Changing an antibody against a bacterial nucleotidyl transferase domain

The surface this antibody Fv covers combines helices, strands and loops, with aromatic side chains set among acidic and basic ones. It belongs to a bacterial polymerase nucleotidyl transferase domain-containing protein. All structures and changes in binding described here are computed, and none has been measured.

Target sequence: MPETKIIEVVKELNKIVKESYEGFIGSYLYGSQVKGTAHKESDIDIVLLFNSELTHRQERDLAGIIGNVEYKYDVFIDYHPYTMQQLKRNPFYYESVVEEGKYFDREAA

Starting antibody: VH: QVQLVQSGAEVAKPGTSVKLSCKASGYTFTNYLIQWVKQRPGQGLEWIGTINPRSGLIGYAQKFQGKATLTADKSSKTVYMHLSSLASEDSAVYYCAREPYRRKNRGDYWGQGTSVTVSS VL: DIVMTQSHLSMSTSLGDPVSITCKASQDIGYALAWYQQKPGQSPRRLIYSRRNRFIGVPDRFTGSGAGTDFTFTISSVQAEDLAVYYCQQDFDLPFTFGGGTKLEIK

Backbone model:
């Protein structure tokens, strides 16, 4: 089931990001994950929650981490590094991500 | 087959109000947001507001606060937009559109538009 | 309000040529940018969400790129049916503002 593989992807991503980013709080898995798509090419929608906005260099480094995980698991990850304040600016997105998504805290690796 | 069918054209006098409808079919009504967009003749698109039929959450552009009121009726699978205190600048085509609520890579569907003409 | 600026009101191109349309946000919106197409006499249609993701049924000649404040929408090989006005919209923060539109004309 894609659901099991998806959980493994999120937990590994949490582990790597936790080790590289002191301000990392946890991640939200949202979007199509509850249904799973019929295709191998289905997106994994993740918000990576941070206590402060990432710098340009930090965002670039994060993209490398995402790419390595994408390659290892043969998945596509549609990711967004946000603070909680940024998430709250779009209340519809906040509903989708925070209220309806699955939370994996920093230690859920 | 996903469809959004909007109510017919309206001709109204200044200072009155109209209520526009957007009836959804072919999908689970409460799984998608509905946005409303205004387009005056020869002009661009203007976001009015968005409603989540499941939670009742609504967001409006500041310009339309007090002008537009969005509601949703789950039993009829219909979203309504009430426009009050009509003025000439409210003459426009008004579109409803389904926003992907949980799945951003799903199809994009729009109503056919409702023309509102405010004339004295 | 976040202002979305499309610097070109119109652009003219030839069939088969590439074309790029730009959109600038007045503040950093991350990836929260969508691209819309409106053909003459028709309702709008969203082609791209989250800066680069195509909706189902959107041809792969339509691509999006950018982040932060600067975004680009590209048609790799313009077809006759691409005659339309193209709009960007941000959904980072309320209100979810549109750009002014860029009309694509085919020579």
């Amino acid at each position: 089931m894609p659901e099991t593989k998806i959980i493994e992807v999120v937990k590994e991503l949490n582990k790597i990001v936790k080790e590289s980013y002191e301000g990392f709080i946890g991640s939200y898995l949202y979007g199509s994950q509850v249904k799973g798509t019929a295709h191998k090419e289905s997106d994994i929608d993740i918000v990576l929650l941070f206590n402060s906005e990432l710098t340009h260099r930090q965002e670039r480094d994060l993209a490398g981490i995402i790419g390595n995980v994408e390659y290892k698991y043969d998945v596509f990850i549609d990711y967004h590094p946000y603070t909680m304040q940024q998430l709250k600016r779009n209340p519809f997105y906040y509903e989708s991500v925070v209220e309806e998504g699955k939370y994996f805290d920093r230690e859920a690796a | 087959q996903v469809q959004l069918v909007q109510s017919g054209a309206e001709v109204a006098k200044p200072g009155t109000s109209v209520k526009l409808s957007c009836k959804a079919s072919g999908y689970t009504f409460t799984n998608y947001l509905i946005q409303w967009v205004k387009q005056r003749p020869g002009q661009g698109l203007e976001w009015i507001g968005t409603i989540n039929p499941r939670s009742g959450l609504i967001g409006y552009a500041q310009k339309f606060q007090g002008k537009a009121t969005l509601t949703a009726d789950k039993s009829s699978k219909t979203v309504y937009m009430h426009l009050s205190s009509l003025a000439s600048e409210d003459s426009a085509v008004y579109y409803c559109a389904r926003e992907p609520y949980r799945r951003k890579n799903r199809g994009d569907y729009w109503g056919q538009g409702t023309s509102v003409t405010v004339s004295s | 309000d976040i202002v979305m600026t499309q610097s070109h009101l119109s652009m003219s191109t030839s069939l088969g040529d590439p074309v790029s349309i730009t959109c600038k946000a007045s503040q950093d919106i991350g990836y929260a940018l969508a691209w819309y197409q409106q053909k003459p006499g028709q309702s709008p249609r969203r082609l791209i969400y989250s800066r680069r993701n195509r909706f189902i049924g959107v041809p792969d000649r339509f691509t999006g790129s950018g982040a932060g404040t600067d975004f680009t929408f590209t048609i790799s090989s313009v077809q006759a049916e691409d005659l339309a006005v193209y709009y960007c919209q941000q959904d980072f923060d309320l209100p979810f503002t549109f750009g002014g539109g860029t009309k694509l004309e085919i020579k």

Numbering runs sequentially along each chain, without an antibody numbering scheme. Each variant is built on and compared with the baseline, the best design so far.

1. What does heavy-chain p.Leu57Tyr/p.Lys104Met do? Leu57, in CDR-H2, rests against target Pro91, Phe92 and Glu95, while Lys104, in CDR-H3, grazes target Tyr30. Result: Predicted affinity is far lower, and the baseline stays. No reliable binding arrangement emerges. Tyrosine may crowd the leucine's site, or the lost charge may matter.

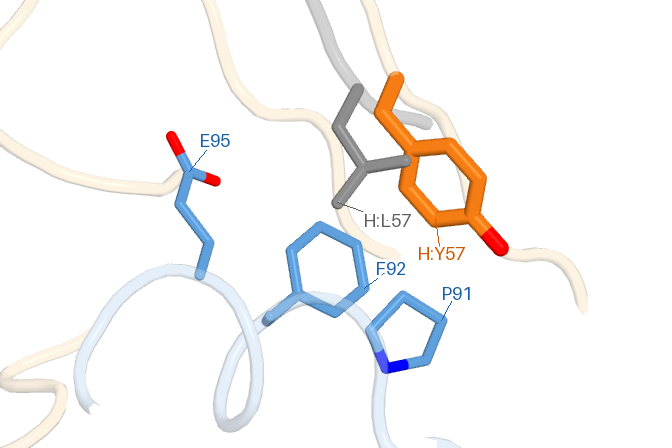
Heavy-chain p.Leu57Tyr beside target Pro91, Phe92 and Glu95, with the old side chain gray, the new one orange and target residues blue. Each close-up shows one of several predicted models, with close polar atoms joined by dashes; some don't hold up in repeat predictions, and the text doesn't count them.

2. How does heavy-chain p.Lys104Arg fare? It keeps the positive charge of the lysine that brushes target Tyr30. Result: The variant is predicted to bind more tightly and becomes the baseline. The antibody shifts, and Arg104 forms a salt bridge with target Asp43, lies against Phe76 and makes a backbone hydrogen bond to Asp78. Heavy-chain Arg102 trades its salt bridge with target Glu100 for hydrogen bonds to His80 and Tyr82. Arginine's broad, flat tip plausibly suits this acidic and aromatic patch.

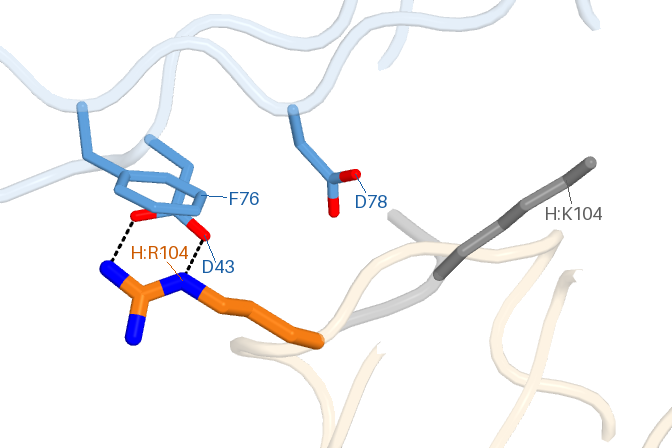
Heavy-chain p.Lys104Arg with target Asp43, Phe76 and Asp78, the earlier antibody superimposed on the new pose.

3. What follows from heavy-chain p.Asn31Ser/light-chain p.Asp93Ser? Asn31, in CDR-H1, skims target Lys35, and Asp93, in CDR-L3, forms a salt bridge with target Arg89. Result: Predicted affinity decreases, so neither is kept. Ser31 has no lasting contact, and Ser93 touches Arg89 without pairing charges. The antibody moves, and heavy-chain Arg102 loses its new hydrogen bonds. These losses may together explain the decline.

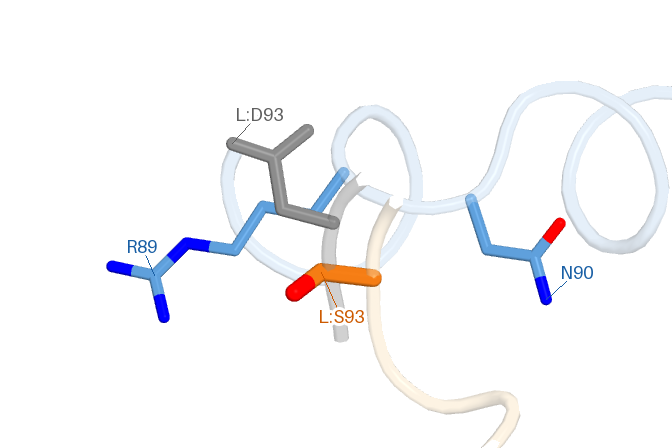
Light-chain p.Asp93Ser near target Arg89 and Asn90.

4. What about heavy-chain p.Thr50His/p.Arg54Asn, both in CDR-H2? Thr50 sits against target Phe92, and Arg54 pairs with target Glu100. Result: The pair is expected to reduce affinity sharply and is dropped. The complex cannot be placed with confidence. Histidine could crowd Phe92, and neutral asparagine cannot form a salt bridge, but their effects are not separable.

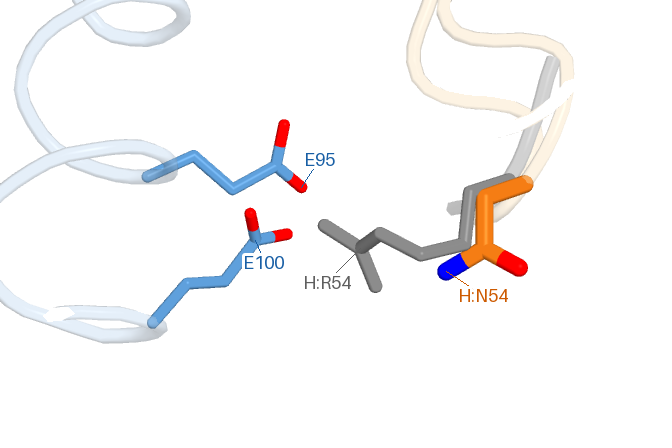
Heavy-chain p.Arg54Asn near target Glu95 and Glu100, the variant superimposed on the earlier pose.

5. How does heavy-chain p.Thr50Ile/p.Arg106Lys compare? Thr50 contacts target Phe92, and Arg106, in CDR-H3, hydrogen-bonds to target Ser32. Result: It underperforms in silico, leaving the baseline in place. Ile50 still meets Phe92, but heavy-chain Asn52 loses that contact while light-chain Leu94 gains it. Lys106 only grazes Ser32. The missing hydrogen bond or the rearranged packing could be responsible.

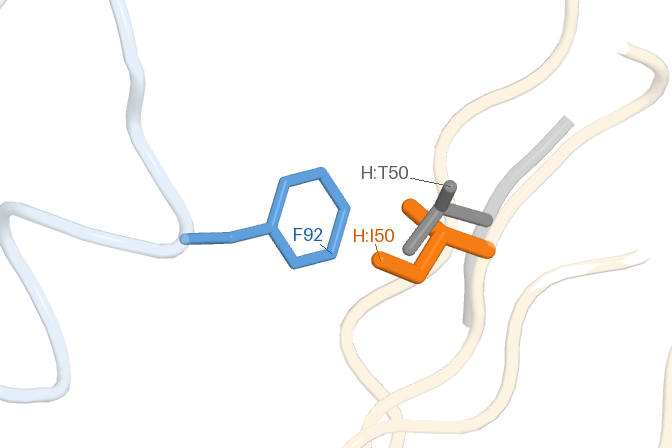
Heavy-chain p.Thr50Ile beside target Phe92.

6. What happens with heavy-chain p.Pro100Ser/light-chain p.Gly30Met? Neither Pro100, in CDR-H3, nor Gly30, in CDR-L1, touches the target consistently. Result: Predicted affinity is higher, and both changes enter the baseline. Met30 reaches target Glu53 and Gln86. Ser100 makes no steady contact, but neighboring Tyr101 now hydrogen-bonds to target Asn90 and lies against Phe92 and Tyr93, while heavy-chain Arg102 releases His80 and Tyr82. Methionine adds contact surface, and removing proline may let CDR-H3 settle differently, so either could contribute.

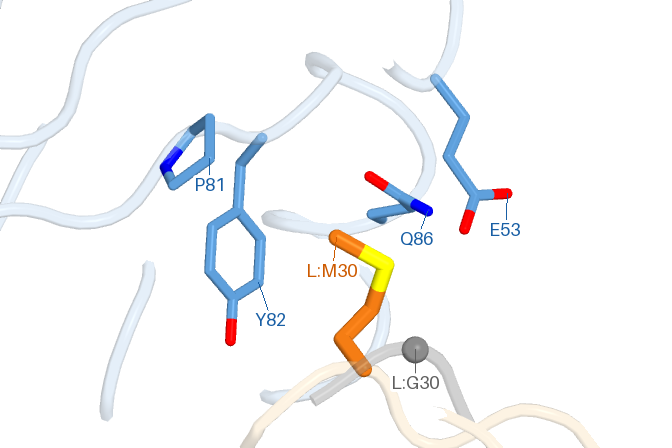
Light-chain p.Gly30Met with target Glu53, Pro81, Tyr82 and Gln86.

7. What is the effect of heavy-chain p.Leu33Trp/light-chain p.Asp28Ser? Leu33, in CDR-H1, leans on target Phe92, and Asp28, in CDR-L1, lies near the similarly charged target Glu53. Result: The variant is predicted to bind much more weakly and is discarded. Its placement is uncertain. Serine should ease charge repulsion, so tryptophan's bulk beside Phe92 is the likelier, though unproven, cause.

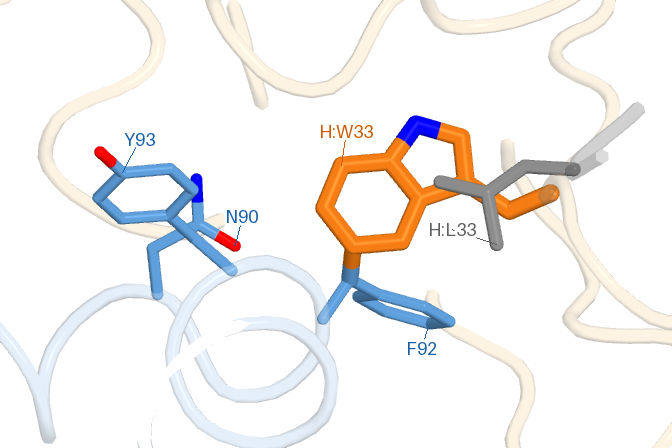
Heavy-chain p.Leu33Trp near target Asn90, Phe92 and Tyr93.

8. Where does heavy-chain p.Leu33Met/light-chain p.Asp93Lys lead? Leu33 contacts target Phe92, and Asp93 has its salt bridge to target Arg89. Result: Predicted affinity decreases steeply, and the baseline stands. Both new side chains touch the same partners, but the salt bridge is gone and light-chain Met30 leaves target Gln86. Putting positive lysine beside arginine is a likely penalty, though Met33 may share the blame.

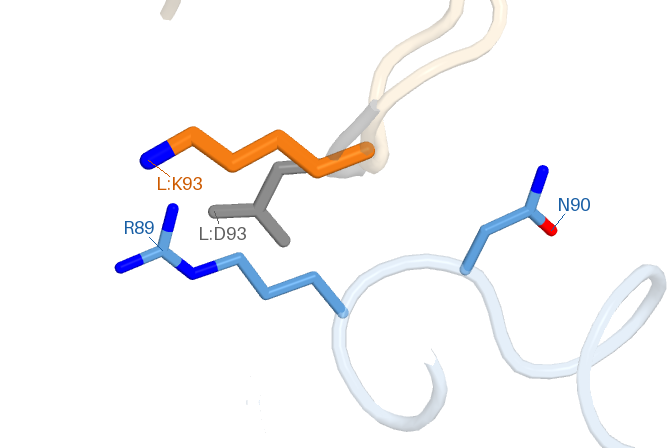
Light-chain p.Asp93Lys near target Arg89 and Asn90.

9. How does heavy-chain p.Thr50Trp/light-chain p.Ala32Ile perform? Thr50 adjoins target Phe92, while Ala32, in CDR-L1, makes glancing contact with target Tyr82. Result: It underperforms badly in silico and is set aside. No dependable pose is found. Both changes add bulk, and this is the third larger replacement at heavy-chain position 50 to accompany a decline, suggesting limited room.

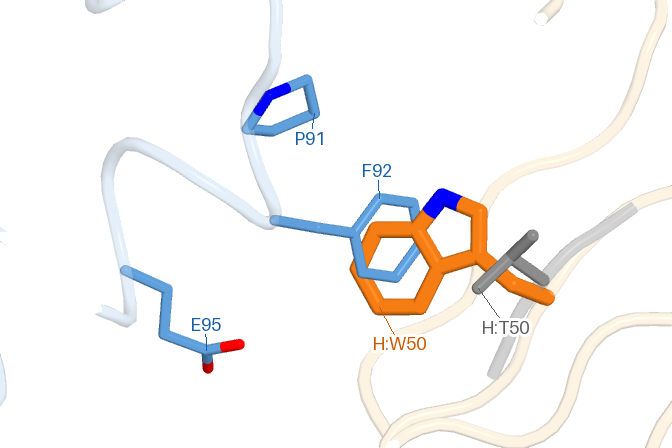
Heavy-chain p.Thr50Trp near target Pro91, Phe92 and Glu95, the variant superimposed on the earlier pose.

10. What comes of heavy-chain p.Asn52Trp/light-chain p.Phe96Lys? Asn52, in CDR-H2, touches target Phe92 and hydrogen-bonds to Glu95. Phe96, in CDR-L3, rests on target Asn90 and Phe92. Result: Predicted affinity is much lower, so neither change survives. Trp52 lies against target Glu95 and Glu100 without the hydrogen bond, Lys96 finds no stable partner, and heavy-chain Arg104 loses target Asp43. Removing two of Phe92's neighbors at once is probably costly.

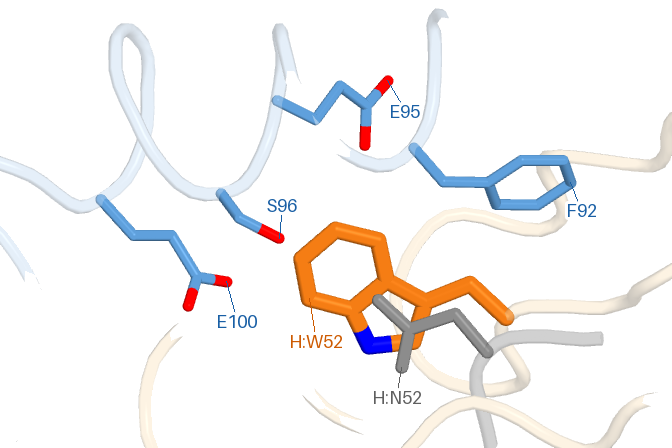
Heavy-chain p.Asn52Trp with target Phe92, Glu95, Ser96 and Glu100.

11. What does heavy-chain p.Ser55Arg/p.Arg102Thr bring? Ser55, in CDR-H2, hydrogen-bonds to target Glu95, and Arg102 lies along target Gly31 and Lys35. Result: Predicted affinity is essentially unchanged, as is the baseline. Arg55 forms salt bridges with target Glu95 and Glu99, and Thr102 keeps the old contacts while adding Ser96. However, heavy-chain Arg104 loses target Asp43, and heavy-chain Arg103 sits near positive target Lys35. Gains and losses may cancel.

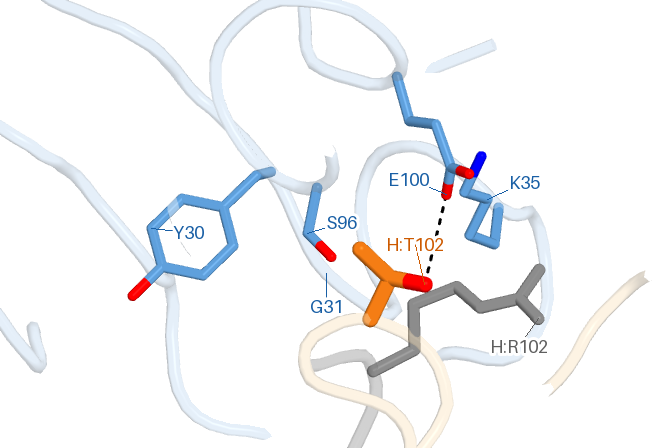
Heavy-chain p.Arg102Thr with target Tyr30, Gly31, Lys35, Ser96 and Glu100, the earlier antibody superimposed on the new pose.

12. How about heavy-chain p.Arg102Gly/light-chain p.Tyr31Phe? Arg102 contacts target Gly31 and Lys35. Tyr31, in CDR-L1, hydrogen-bonds to target Glu59 and touches Pro81. Result: This combination is expected to enhance affinity and becomes the baseline. Gly102 makes a backbone-to-backbone hydrogen bond with target Ser32. Phe31 settles against target Tyr79 and His80, and light-chain Met30 moves from Gln86 to Pro81. Glycine may allow a closer approach while removing a positive charge near Lys35, and phenylalanine may suit its ring-bearing neighbors. Neither is tested alone.

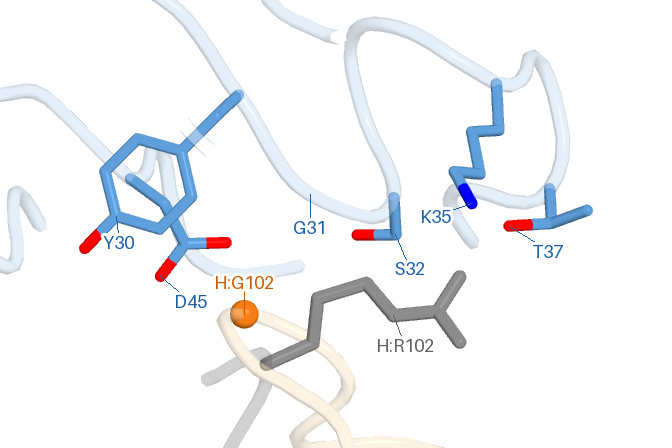
Heavy-chain p.Arg102Gly with target Tyr30, Gly31, Ser32, Lys35, Thr37 and Asp45.

13. What does heavy-chain p.Asn31Glu/p.Ile58Met do? Asn31 brushes target Lys35, and Ile58, in CDR-H2, only just reaches target Phe92. Result: The variant performs about as well in silico and is not adopted. Glu31 forms no lasting pair with Lys35, and Met58 remains marginal. Heavy-chain Arg104 again loses target Asp43, suggesting that this salt bridge is not indispensable.

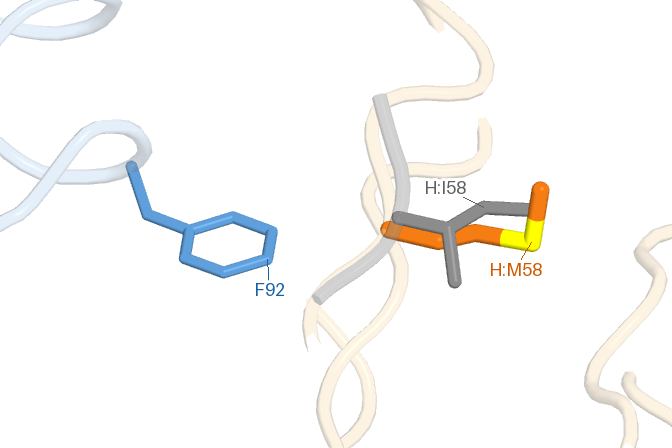
Heavy-chain p.Ile58Met near target Phe92.

14. What happens with light-chain p.Asp91Ser/p.Asp93Ser in CDR-L3? Asp91 makes a backbone hydrogen bond to target Asn90, and Asp93 now touches target Arg89 without a salt bridge. Result: Predicted affinity holds about level, and the baseline remains. Ser91 preserves the backbone bond, Ser93 hydrogen-bonds to Arg89, and light-chain Leu94 adds a backbone bond to that arginine. Unlike in variant 3, Ser93 has no salt bridge to forfeit, which may explain the difference.

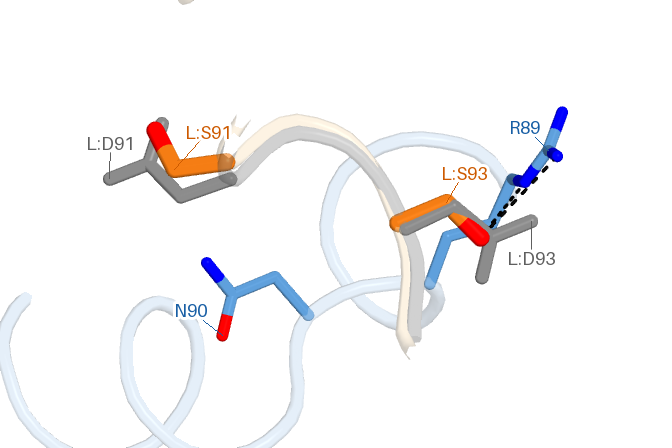
Light-chain p.Asp91Ser/p.Asp93Ser beside target Arg89 and Asn90.

15. How does heavy-chain p.Leu57Met/p.Tyr101Phe fare? Leu57 covers target Pro91, Phe92 and Glu95. Tyr101 hydrogen-bonds to target Asn90 and rests against Phe92, Tyr93 and Ser96. Result: The variant is predicted to bind more weakly and is not retained. Both replacements keep their packing partners, but phenylalanine lacks the hydroxyl for bonding to Asn90. That loss is a plausible cause, although Met57 and rearranged CDR-L1 contacts could also matter.

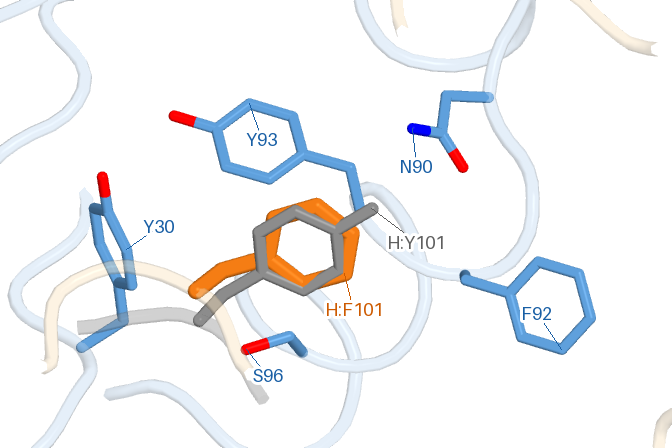
Heavy-chain p.Tyr101Phe with target Tyr30, Asn90, Phe92, Tyr93 and Ser96.

16. What is the effect of light-chain p.Phe96His? The phenylalanine sits against target Asn90 and Phe92. Result: Predicted affinity hardly moves, so the baseline keeps Phe96. His96 hydrogen-bonds to Asn90, while light-chain Leu94 picks up contact with Phe92. The polar ring and its neighbor appear to compensate for the lost packing.

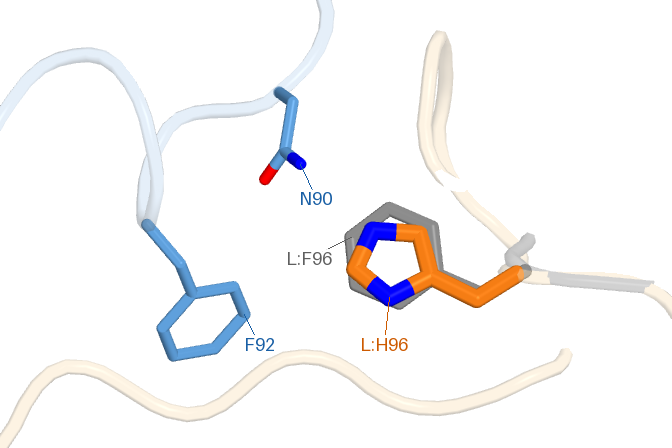
Light-chain p.Phe96His beside target Asn90 and Phe92.

17. What does heavy-chain p.Tyr101Ser do? The tyrosine bonds to target Asn90 and contacts Phe92, Tyr93 and Ser96. Result: Predicted affinity is lower, and Tyr101 stays. Ser101 gives up those contacts and hydrogen-bonds to target Lys35 instead. This single change shows that the position matters, probably because tyrosine both supplies a ring and holds its hydroxyl within reach of Asn90.

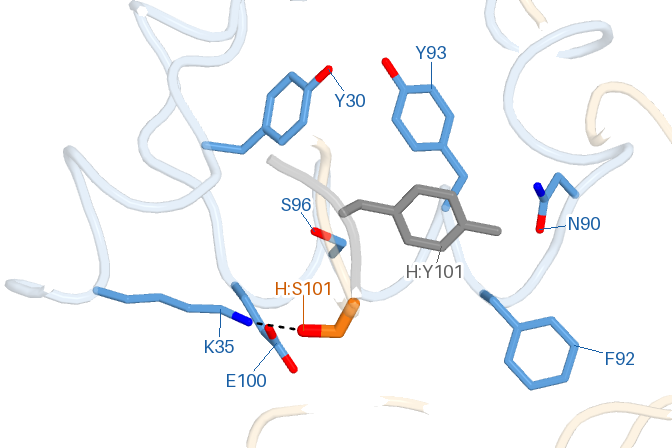
Heavy-chain p.Tyr101Ser with target Tyr30, Lys35, Asn90, Phe92, Tyr93, Ser96 and Glu100.

The best design overall is variant 12, carrying heavy-chain p.Pro100Ser/p.Arg102Gly/p.Lys104Arg and light-chain p.Gly30Met/p.Tyr31Phe. Its predicted affinity is far higher than the starting antibody's, and its interface is modelled with confidence.

Final antibody: VH: QVQLVQSGAEVAKPGTSVKLSCKASGYTFTNYLIQWVKQRPGQGLEWIGTINPRSGLIGYAQKFQGKATLTADKSSKTVYMHLSSLASEDSAVYYCARESYGRRNRGDYWGQGTSVTVSS VL: DIVMTQSHLSMSTSLGDPVSITCKASQDIMFALAWYQQKPGQSPRRLIYSRRNRFIGVPDRFTGSGAGTDFTFTISSVQAEDLAVYYCQQDFDLPFTFGGGTKLEIK

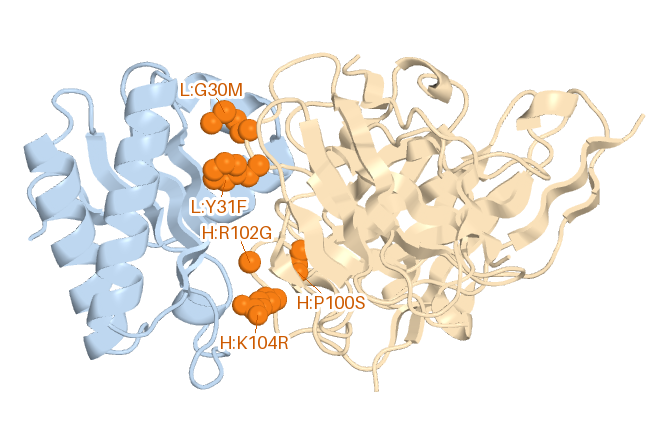
The whole final complex, with the target pale blue, the antibody pale orange and side chains that differ from the start as orange spheres.

The predictions favor a close fit around target Phe92, supplied by modestly sized heavy-chain Leu33, Thr50, Asn52 and Leu57 and a ring, phenylalanine or histidine, at light-chain position 96. Heavy-chain position 101 does best as tyrosine, combining packing with a hydrogen bond to target Asn90. Nearby, polar heavy-chain Asn52 and Ser55 meet target Glu95, and positive heavy-chain Arg54 meets Glu100.

Elsewhere, they favor arginine over lysine at heavy-chain position 104, facing target Asp43. They also favor heavy-chain Ser100 and Gly102 in combination with nonpolar light-chain Met30 and Phe31, which cover the target strand from Tyr79 to Tyr82. Light-chain positions 91 and 93 accept aspartate or, together in the final design, serine.

The predictions argue against bulkier residues at heavy-chain positions 33, 50, 52 and 57, lysine at light-chain positions 93 and 96, and loss of heavy-chain Tyr101. Only the last warning rests on an isolated change; the others are inferred from pairs.